# Design review of a minibinder against a DUF86 domain-containing protein

The binder covered a mostly helical face of its target, a DUF86 domain-containing protein. Aliphatic and aromatic side chains ran through this surface, flanked by acidic and basic residues and by loops bearing tyrosines. The 91-residue binder met it with its second and third helices.

Target sequence: MNYDLSYLLDIAHLCQTILRLTNNMTREEFFNDERTYLAVLYEITVIGEVVKRLSPGFRENHPQIQWRQIAGMRDRLVHDYDEVKLDLVWQVVINYIPELLTYITPLLPSQSD

Starting binder: SKEEKAKKEIGKLFEEVGEAIIELEDVVKEEKENPGDKKLQKKYAKEKSKLYKKGLRLLFKILKASRLLGDDDGRKILRKAHDIAAYIVSI

A model of the two together, with the target as the first chain:
Amino acid sequence: MNYDLSYLLDIAHLCQTILRLTNNMTREEFFNDERTYLAVLYEITVIGEVVKRLSPGFRENHPQIQWRQIAGMRDRLVHDYDEVKLDLVWQVVINYIPELLTYITPLLPSQSD
Amino acid sequence: SKEEKAKKEIGKLFEEVGEAIIELEDVVKEEKENPGDKKLQKKYAKEKSKLYKKGLRLLFKILKASRLLGDDDGRKILRKAHDIAAYIVSI
Repeated sequence: MNYDLSYLLDIAHLCQTILRLTNNMTREEFFNDERTYLAVLYEITVIGEVVKRLSPGFRENHPQIQWRQIAGMRDRLVHDYDEVKLDLVWQVVINYIPELLTYITPLLPSQSD
Repeated sequence: SKEEKAKKEIGKLFEEVGEAIIELEDVVKEEKENPGDKKLQKKYAKEKSKLYKKGLRLLFKILKASRLLGDDDGRKILRKAHDIAAYIVSI
């Protein structure tokens, strides 16, 4: 059974969650909101897990996305939850998450809305 | 099997997350009951931070263990862990 479409839906939902959590935040507000940046970091971790489950064929057909970078992203952002690299997490929020969501949205089923 | 062992480990990890959530709920309750005491508020903020991190670390271990599960079970675990993380952030 091909689960790639289900995983794309999961990834889109996770990206949208991150964007909602950080909506209207400045960088300084994000750095000072531990509840939010920990939630964002967790959602990024889940995205990495879902990306690892995408089929190799799917990833090969979409080389515009840095799948390996996304899959390893959580390890580069945190040594553990006691030391979070907030500047890097913020860059993921403002750059990588919108790029990923924009790229996968046309690939989703029946989402003409 | 490896998959059955992973499910047992995940079950134990969810129990540990539940314990951390109960502790967090207690701290949040005490925080709300002592709004004017700045020394206690600083103490509660530190304890909440510790429990948030503990809960998320446990959920991360669940995600890693779920790698040994097939797609159906793996997706269920990822969804459950996501729902719990959303709850932890909401309280």

All structures and outcomes here were computed, and none was confirmed by experiment. Each round mutated the current lead, initially the starting binder. Target residues are labelled as such, and all others belong to the binder.

## The middle of helix 2 and the length of helix 3

Round 1 combined L56R, R57D and L59I in helix 2. L56 had rested against target L38, Y42 and Y81, R57 had formed a salt bridge with target D82, and L59 had touched target Y42. The variant was predicted to bind far less strongly than the current lead. R56 lost target Y81, D57 faced the like charge of target D82, and I59 made no lasting contact. Charge in a hydrophobic patch and repulsion beside it probably both hurt, though their shares could not be separated.

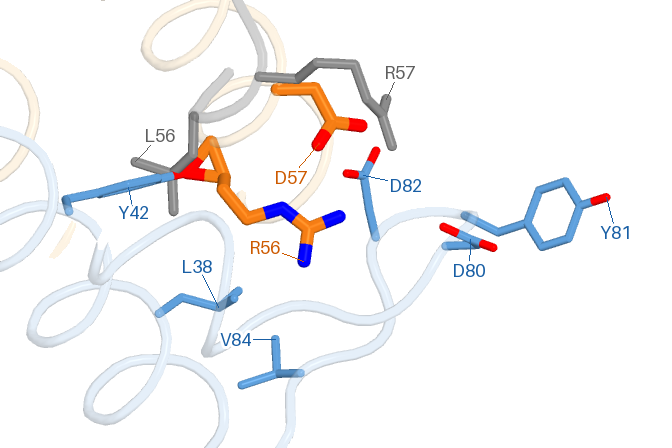
L56R and R57D, with old side chains in gray, new ones in orange, and target residues including L38, Y42, Y81 and D82 in blue. In every panel, a dashed line is a polar contact in that particular model; the text counts only contacts that most of the models share.

Round 2 made I22Q in helix 1, with D71P and H82N in helix 3. I22 had no steady partner on the target, D71 had engaged target Y3, Y7 and R53, and H82 had touched target L14 and T17 while hydrogen-bonding to target E43. Binding was expected to increase, and the variant became the current lead. Q22 stayed off the interface, P71 kept only target Y3, and N82 merely grazed its neighbours, while contacts around target R53 rearranged. These contacts did not explain the gain.

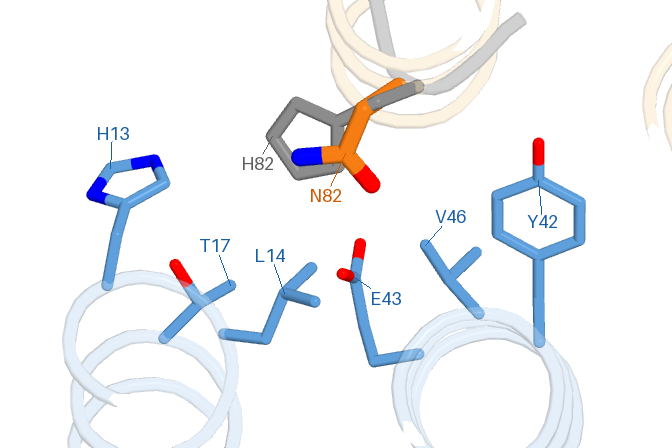
H82N among target H13, L14, T17, Y42, E43 and V46.

Round 3 applied P71D to the proline lying against target Y3. With aspartate restored, the modelled binder plausibly bound worse, so proline stayed. D71 regained its salt bridge to target R53, but L63 and S66 lost their hydrogen bonds to that arginine. In this background, a rigid proline at the start of helix 3 may have helped position the end of helix 2.

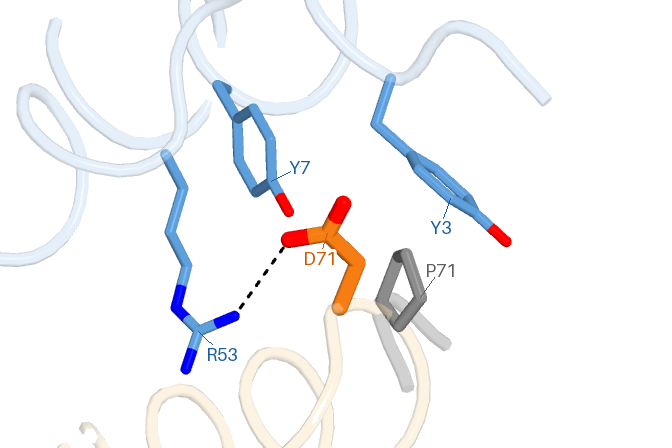
P71D beside target Y3, Y7 and R53.

## Around target R35 and R53

Round 4 made Y52Q, replacing a helix 2 tyrosine that lay along target R35. The predicted hold on the target was much looser. Q52 still reached target R35, but the hydrogen bond from S49 to target E34 disappeared, along with contacts made by L63 and P71. An aromatic ring offers arginine a broad, flat surface, which glutamine probably could not match.

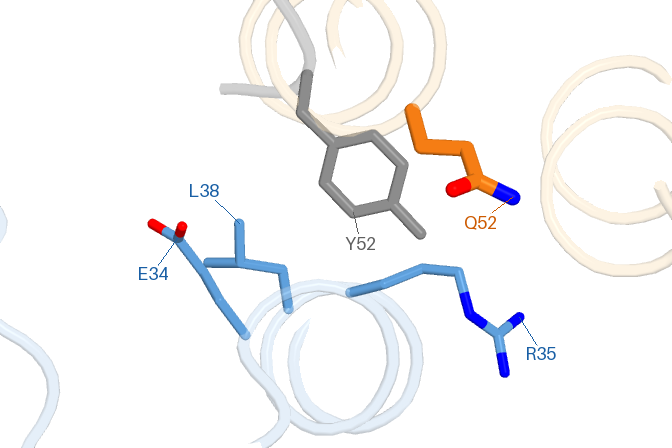
Y52Q with target E34, R35 and L38.

Round 5 introduced S66D near the end of helix 2, where serine had hydrogen-bonded to target R53. The computed outcome was a large loss of engagement. The variant could not be placed reliably on the target, so its contacts were unknown. One possibility was that the site needed a small, neutral residue, particularly with acidic target E49 nearby.

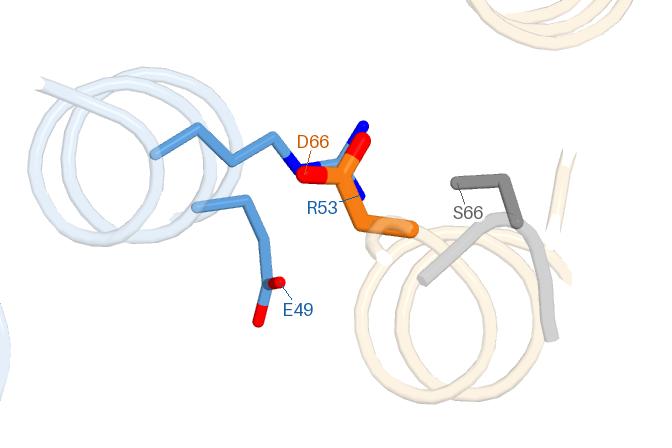
S66D laid onto the earlier design's pose, with target E49 and R53.

Round 6 tested L78V in helix 3, where leucine had leaned on target R53. This variant was predicted to bind less strongly than the current lead. V78 only brushed target V46 and R53, and the backbone hydrogen bond between L63 and target R53 was lost. Valine's shorter reach and lower helix propensity were both plausible causes.

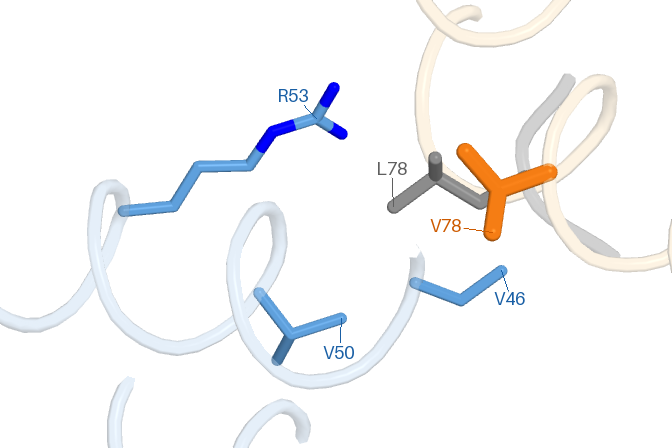
L78V near target V46, V50 and R53.

## The patch around target Y42

Round 7 made L56F, at a leucine then touching target L38 and Y42. Binding was expected to rise, and the mutation was carried into the current lead. F56 kept both partners and added target A39. Elsewhere, L63 gained target E49 and V89 shifted from target A39 to target L21. The larger ring probably covered this hydrophobic patch more fully.

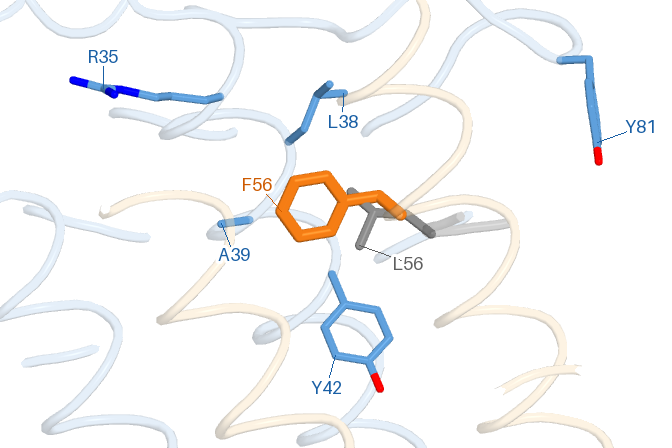
L56F with target R35, L38, A39, Y42 and Y81.

Round 8 paired P71Y with A85W in helix 3. P71 had contacted target Y3, and A85 had sat against target Y42. With both in place, the modelled binder plausibly bound far worse. Y71 added target Y7, while W85 spread over target L38, A39 and Y42, and F56 lost the first two of these. Tryptophan may have crowded F56 out of its site, although removing the proline could also have contributed.

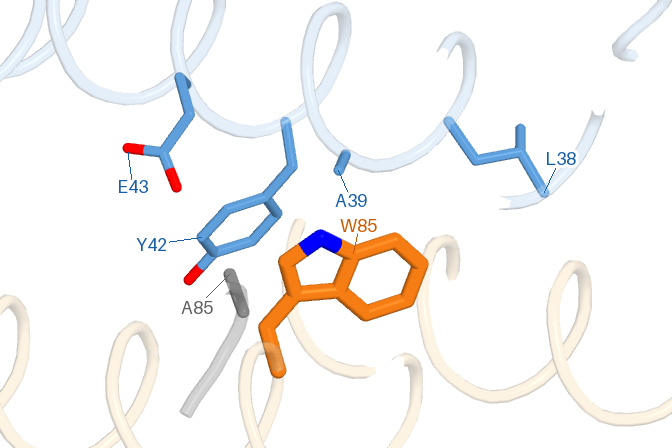
A85W beside target L38, A39, Y42 and E43.

Round 9 brought together F56V, L63F and A85I. F56 had covered target L38, A39 and Y42, L63 had spanned target Y42, T45, V46 and E49, and A85 had met target Y42. The predicted hold was about the same, and the current lead was kept. V56 had no steady contact, F63 retained all its partners except target Y42, and I85 added target A39. Extra bulk at 63 or 85 may have offset the smaller residue at 56.

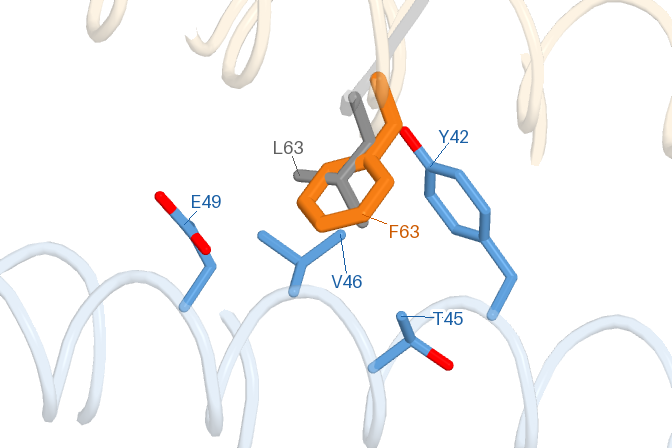
L63F with target Y42, T45, V46 and E49.

Round 10 combined S49F and L59S in helix 2. S49 had hydrogen-bonded to target E34, and L59 had rested on target Y42. The result was a large predicted loss of engagement. F49 lay against target E34 and L38 without the hydrogen bond, and K53 lost its salt bridge to target E34. S59 still touched target Y42. Either the lost polar pairings or the reduced hydrophobic surface at 59 could have been responsible.

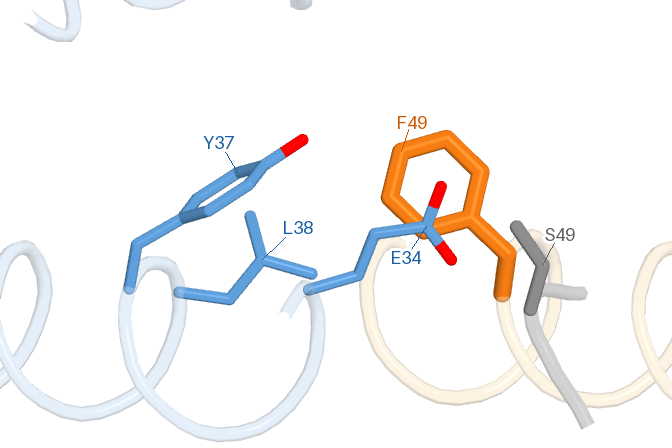
S49F near target E34, Y37 and L38.

Round 11 made L59F and V89M. L59 had contacted target Y42, while V89, late in helix 3, had touched target L21 and R35, with a backbone hydrogen bond to the latter. The variant was predicted to bind less strongly than the current lead. F59 stayed on target Y42, and M89 kept the valine's contacts while adding target T36 and A39. The contacts gave no clear reason for the decline.

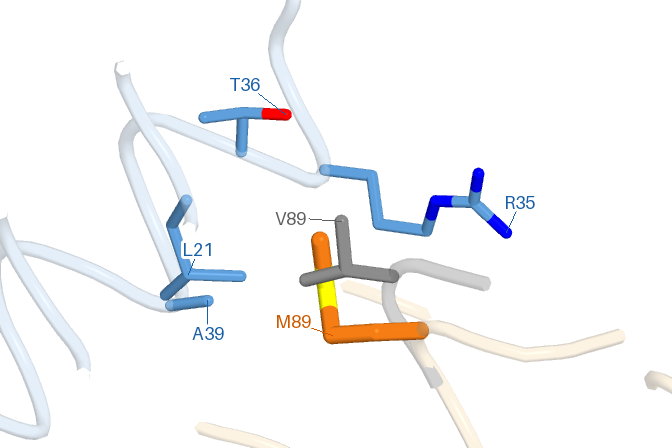
V89M among target L21, R35, T36 and A39.

## The flanks near target D10 and E34

Round 12 tested R75Y in helix 3. The arginine had lain against target S6 and Y7, hydrogen-bonded to that serine's backbone and formed a salt bridge with target D10. Binding was expected to stay about level, so R75 remained. Y75 hydrogen-bonded to target D10 and touched target Y7, V50 and R53. This new packing may have made up for the lost charge pair.

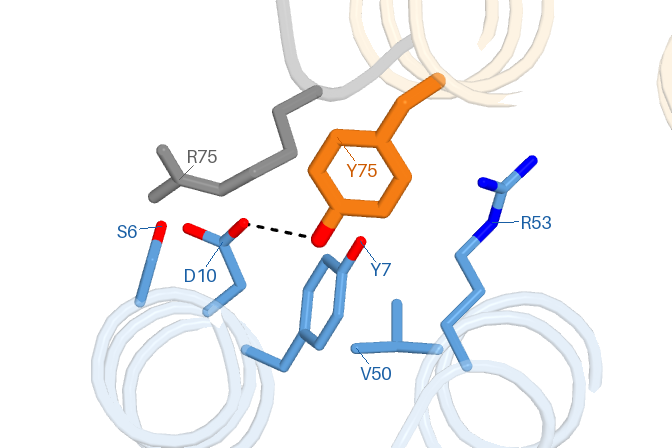
R75Y with target S6, Y7, D10, V50 and R53.

Round 13 combined K53Y, F56M and S66M along helix 2. K53 had paired with target E34, F56 had covered target L38, A39 and Y42, and S66 had hydrogen-bonded to target R53. As modelled, the binder plausibly bound much worse. Y53 touched target L38, M56 kept only target Y42, and M66 met target E49, while R75 lost its salt bridge to target D10. Lost polar bonds and thinner packing were likely causes, but no single mutation could be blamed.

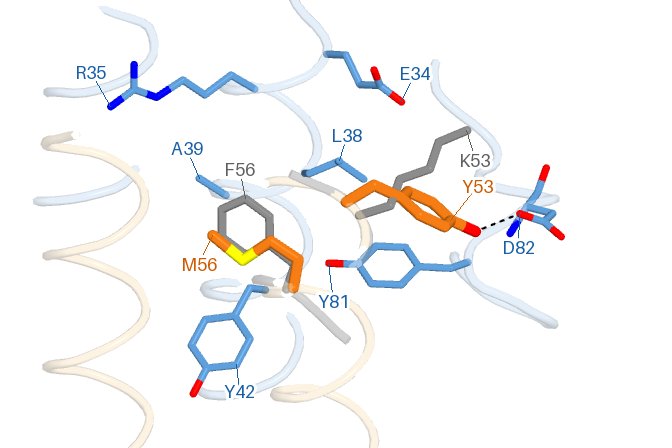
F56M and K53Y with target residues including E34, L38, A39 and Y42.

Round 14 repeated P71D, now with F56 present, at the proline touching target Y3. The computed hold was neither appreciably tighter nor looser, and P71 was retained. D71 touched target Y3, hydrogen-bonded to target Y7 and formed a salt bridge with target R53, which also gained backbone hydrogen bonds with S66 and L69. This fuller network may have balanced the loss of proline, whose advantage seemed to depend on the surrounding sequence.

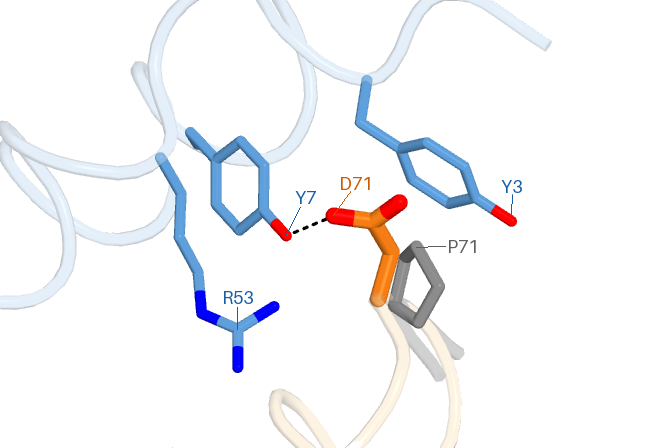
P71D with target Y3, Y7 and R53.

Round 15 paired Y52N with V89I. Both old residues had contacted target R35, and V89 had also touched target L21. Predicted engagement fell sharply. N52 still met target R35, while I89 kept the backbone hydrogen bond to it and lay against target L21 and A39. Given round 4, the missing ring was the likelier cause, though V89I was not tested alone.

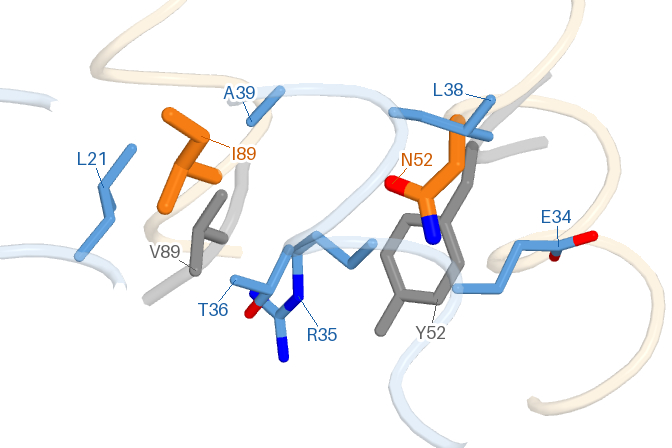
V89I and Y52N with target residues including L21, E34, R35 and A39.

Round 16 made Y52E, again replacing the tyrosine alongside target R35. The variant was predicted to bind less strongly than the current lead. E52 formed a salt bridge with target R35 but sat near the like charge of target E34. S49 lost its hydrogen bond to that glutamate, and F56 lost target Y42. The charge pair appeared to be only a partial substitute for the ring.

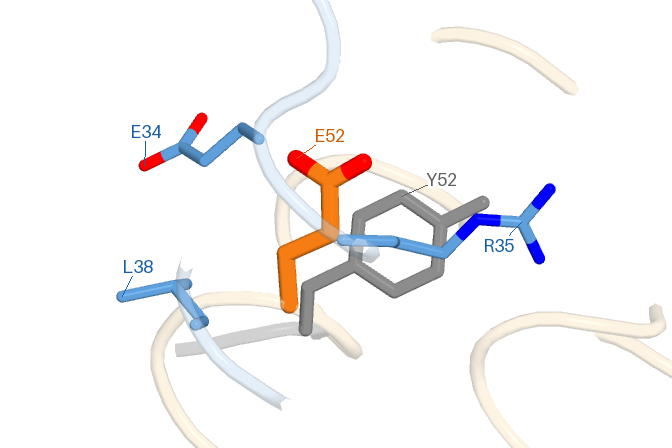
Y52E beside target E34, R35 and L38.

## Around target T45 and V46

Round 17 introduced L78F, at a leucine that by then only skimmed target V46, V50 and R53. Binding was expected to remain roughly level, and L78 stayed. F78 made fuller contact with the same residues. Together with round 6, this suggested that leucine already had enough reach and that more bulk added little.

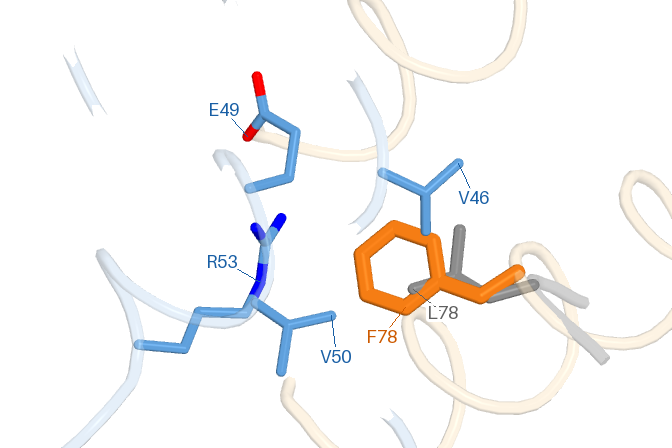
L78F with target V46, E49, V50 and R53.

Round 18 combined F60E in helix 2 with N82H in helix 3. F60 had rested on target T45, and N82 had made glancing contact with target L14, Y42, E43 and V46. With both in place, the modelled binder plausibly bound better, and it became the current lead. E60 kept target T45, added target Y81 and formed a salt bridge with target R74. H82 touched target H13 and T17 and hydrogen-bonded to target E43, while K53 gained a salt bridge to target D82. The new polar pairings probably helped, but neither mutation was isolated.

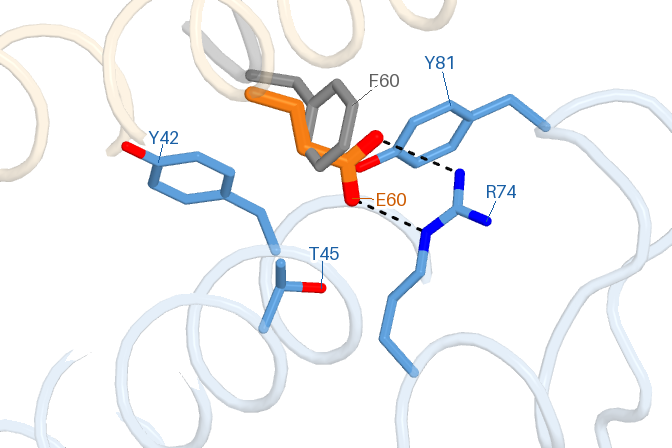
F60E with target Y42, T45, R74 and Y81.

## The whole interface

The round 18 variant was the best overall and was predicted to bind far better than the start. It carried I22Q, L56F, F60E and D71P, with position 82 back at its original histidine, and its interface was modelled with confidence.

Final binder: SKEEKAKKEIGKLFEEVGEAIQELEDVVKEEKENPGDKKLQKKYAKEKSKLYKKGFRLLEKILKASRLLGPDDGRKILRKAHDIAAYIVSI

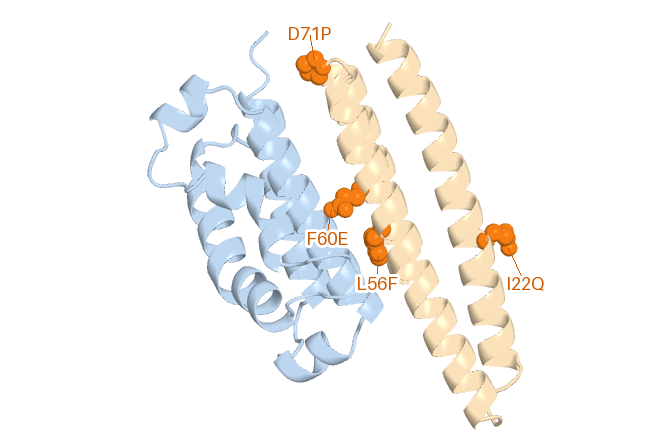
The final complex, with the target in pale blue, the binder in pale orange and side chains that differ from the start as orange spheres.

The predictions favored a hydrophobic centre around target Y42, built from F56, L59, L63 and A85, together with a tyrosine at 52 against target R35. Phenylalanine outperformed leucine at 56, and every variant that replaced Y52 fell behind. Position 78 accepted leucine or phenylalanine, and proline at 71 matched or beat aspartate.

Around that centre, they favored matched polar partners: S49 and K53 for target E34, a small neutral S66 for target R53, and arginine or tyrosine at 75 for target D10. E60 facing target R74 and H82 facing target E43 were favored as a pair. The evidence for S49 and K53 likewise came only from combined mutations.

The predictions argued against aspartate at 66, valine at 78 and the smaller polar residues tried at 52. Less directly, they discouraged charge at 56, an acid at 57 near target D82, tryptophan at 85 alongside F56, and replacement of L59. Extra contact alone was a poor guide, since several bulkier side chains touched more of the target with no gain in predicted binding.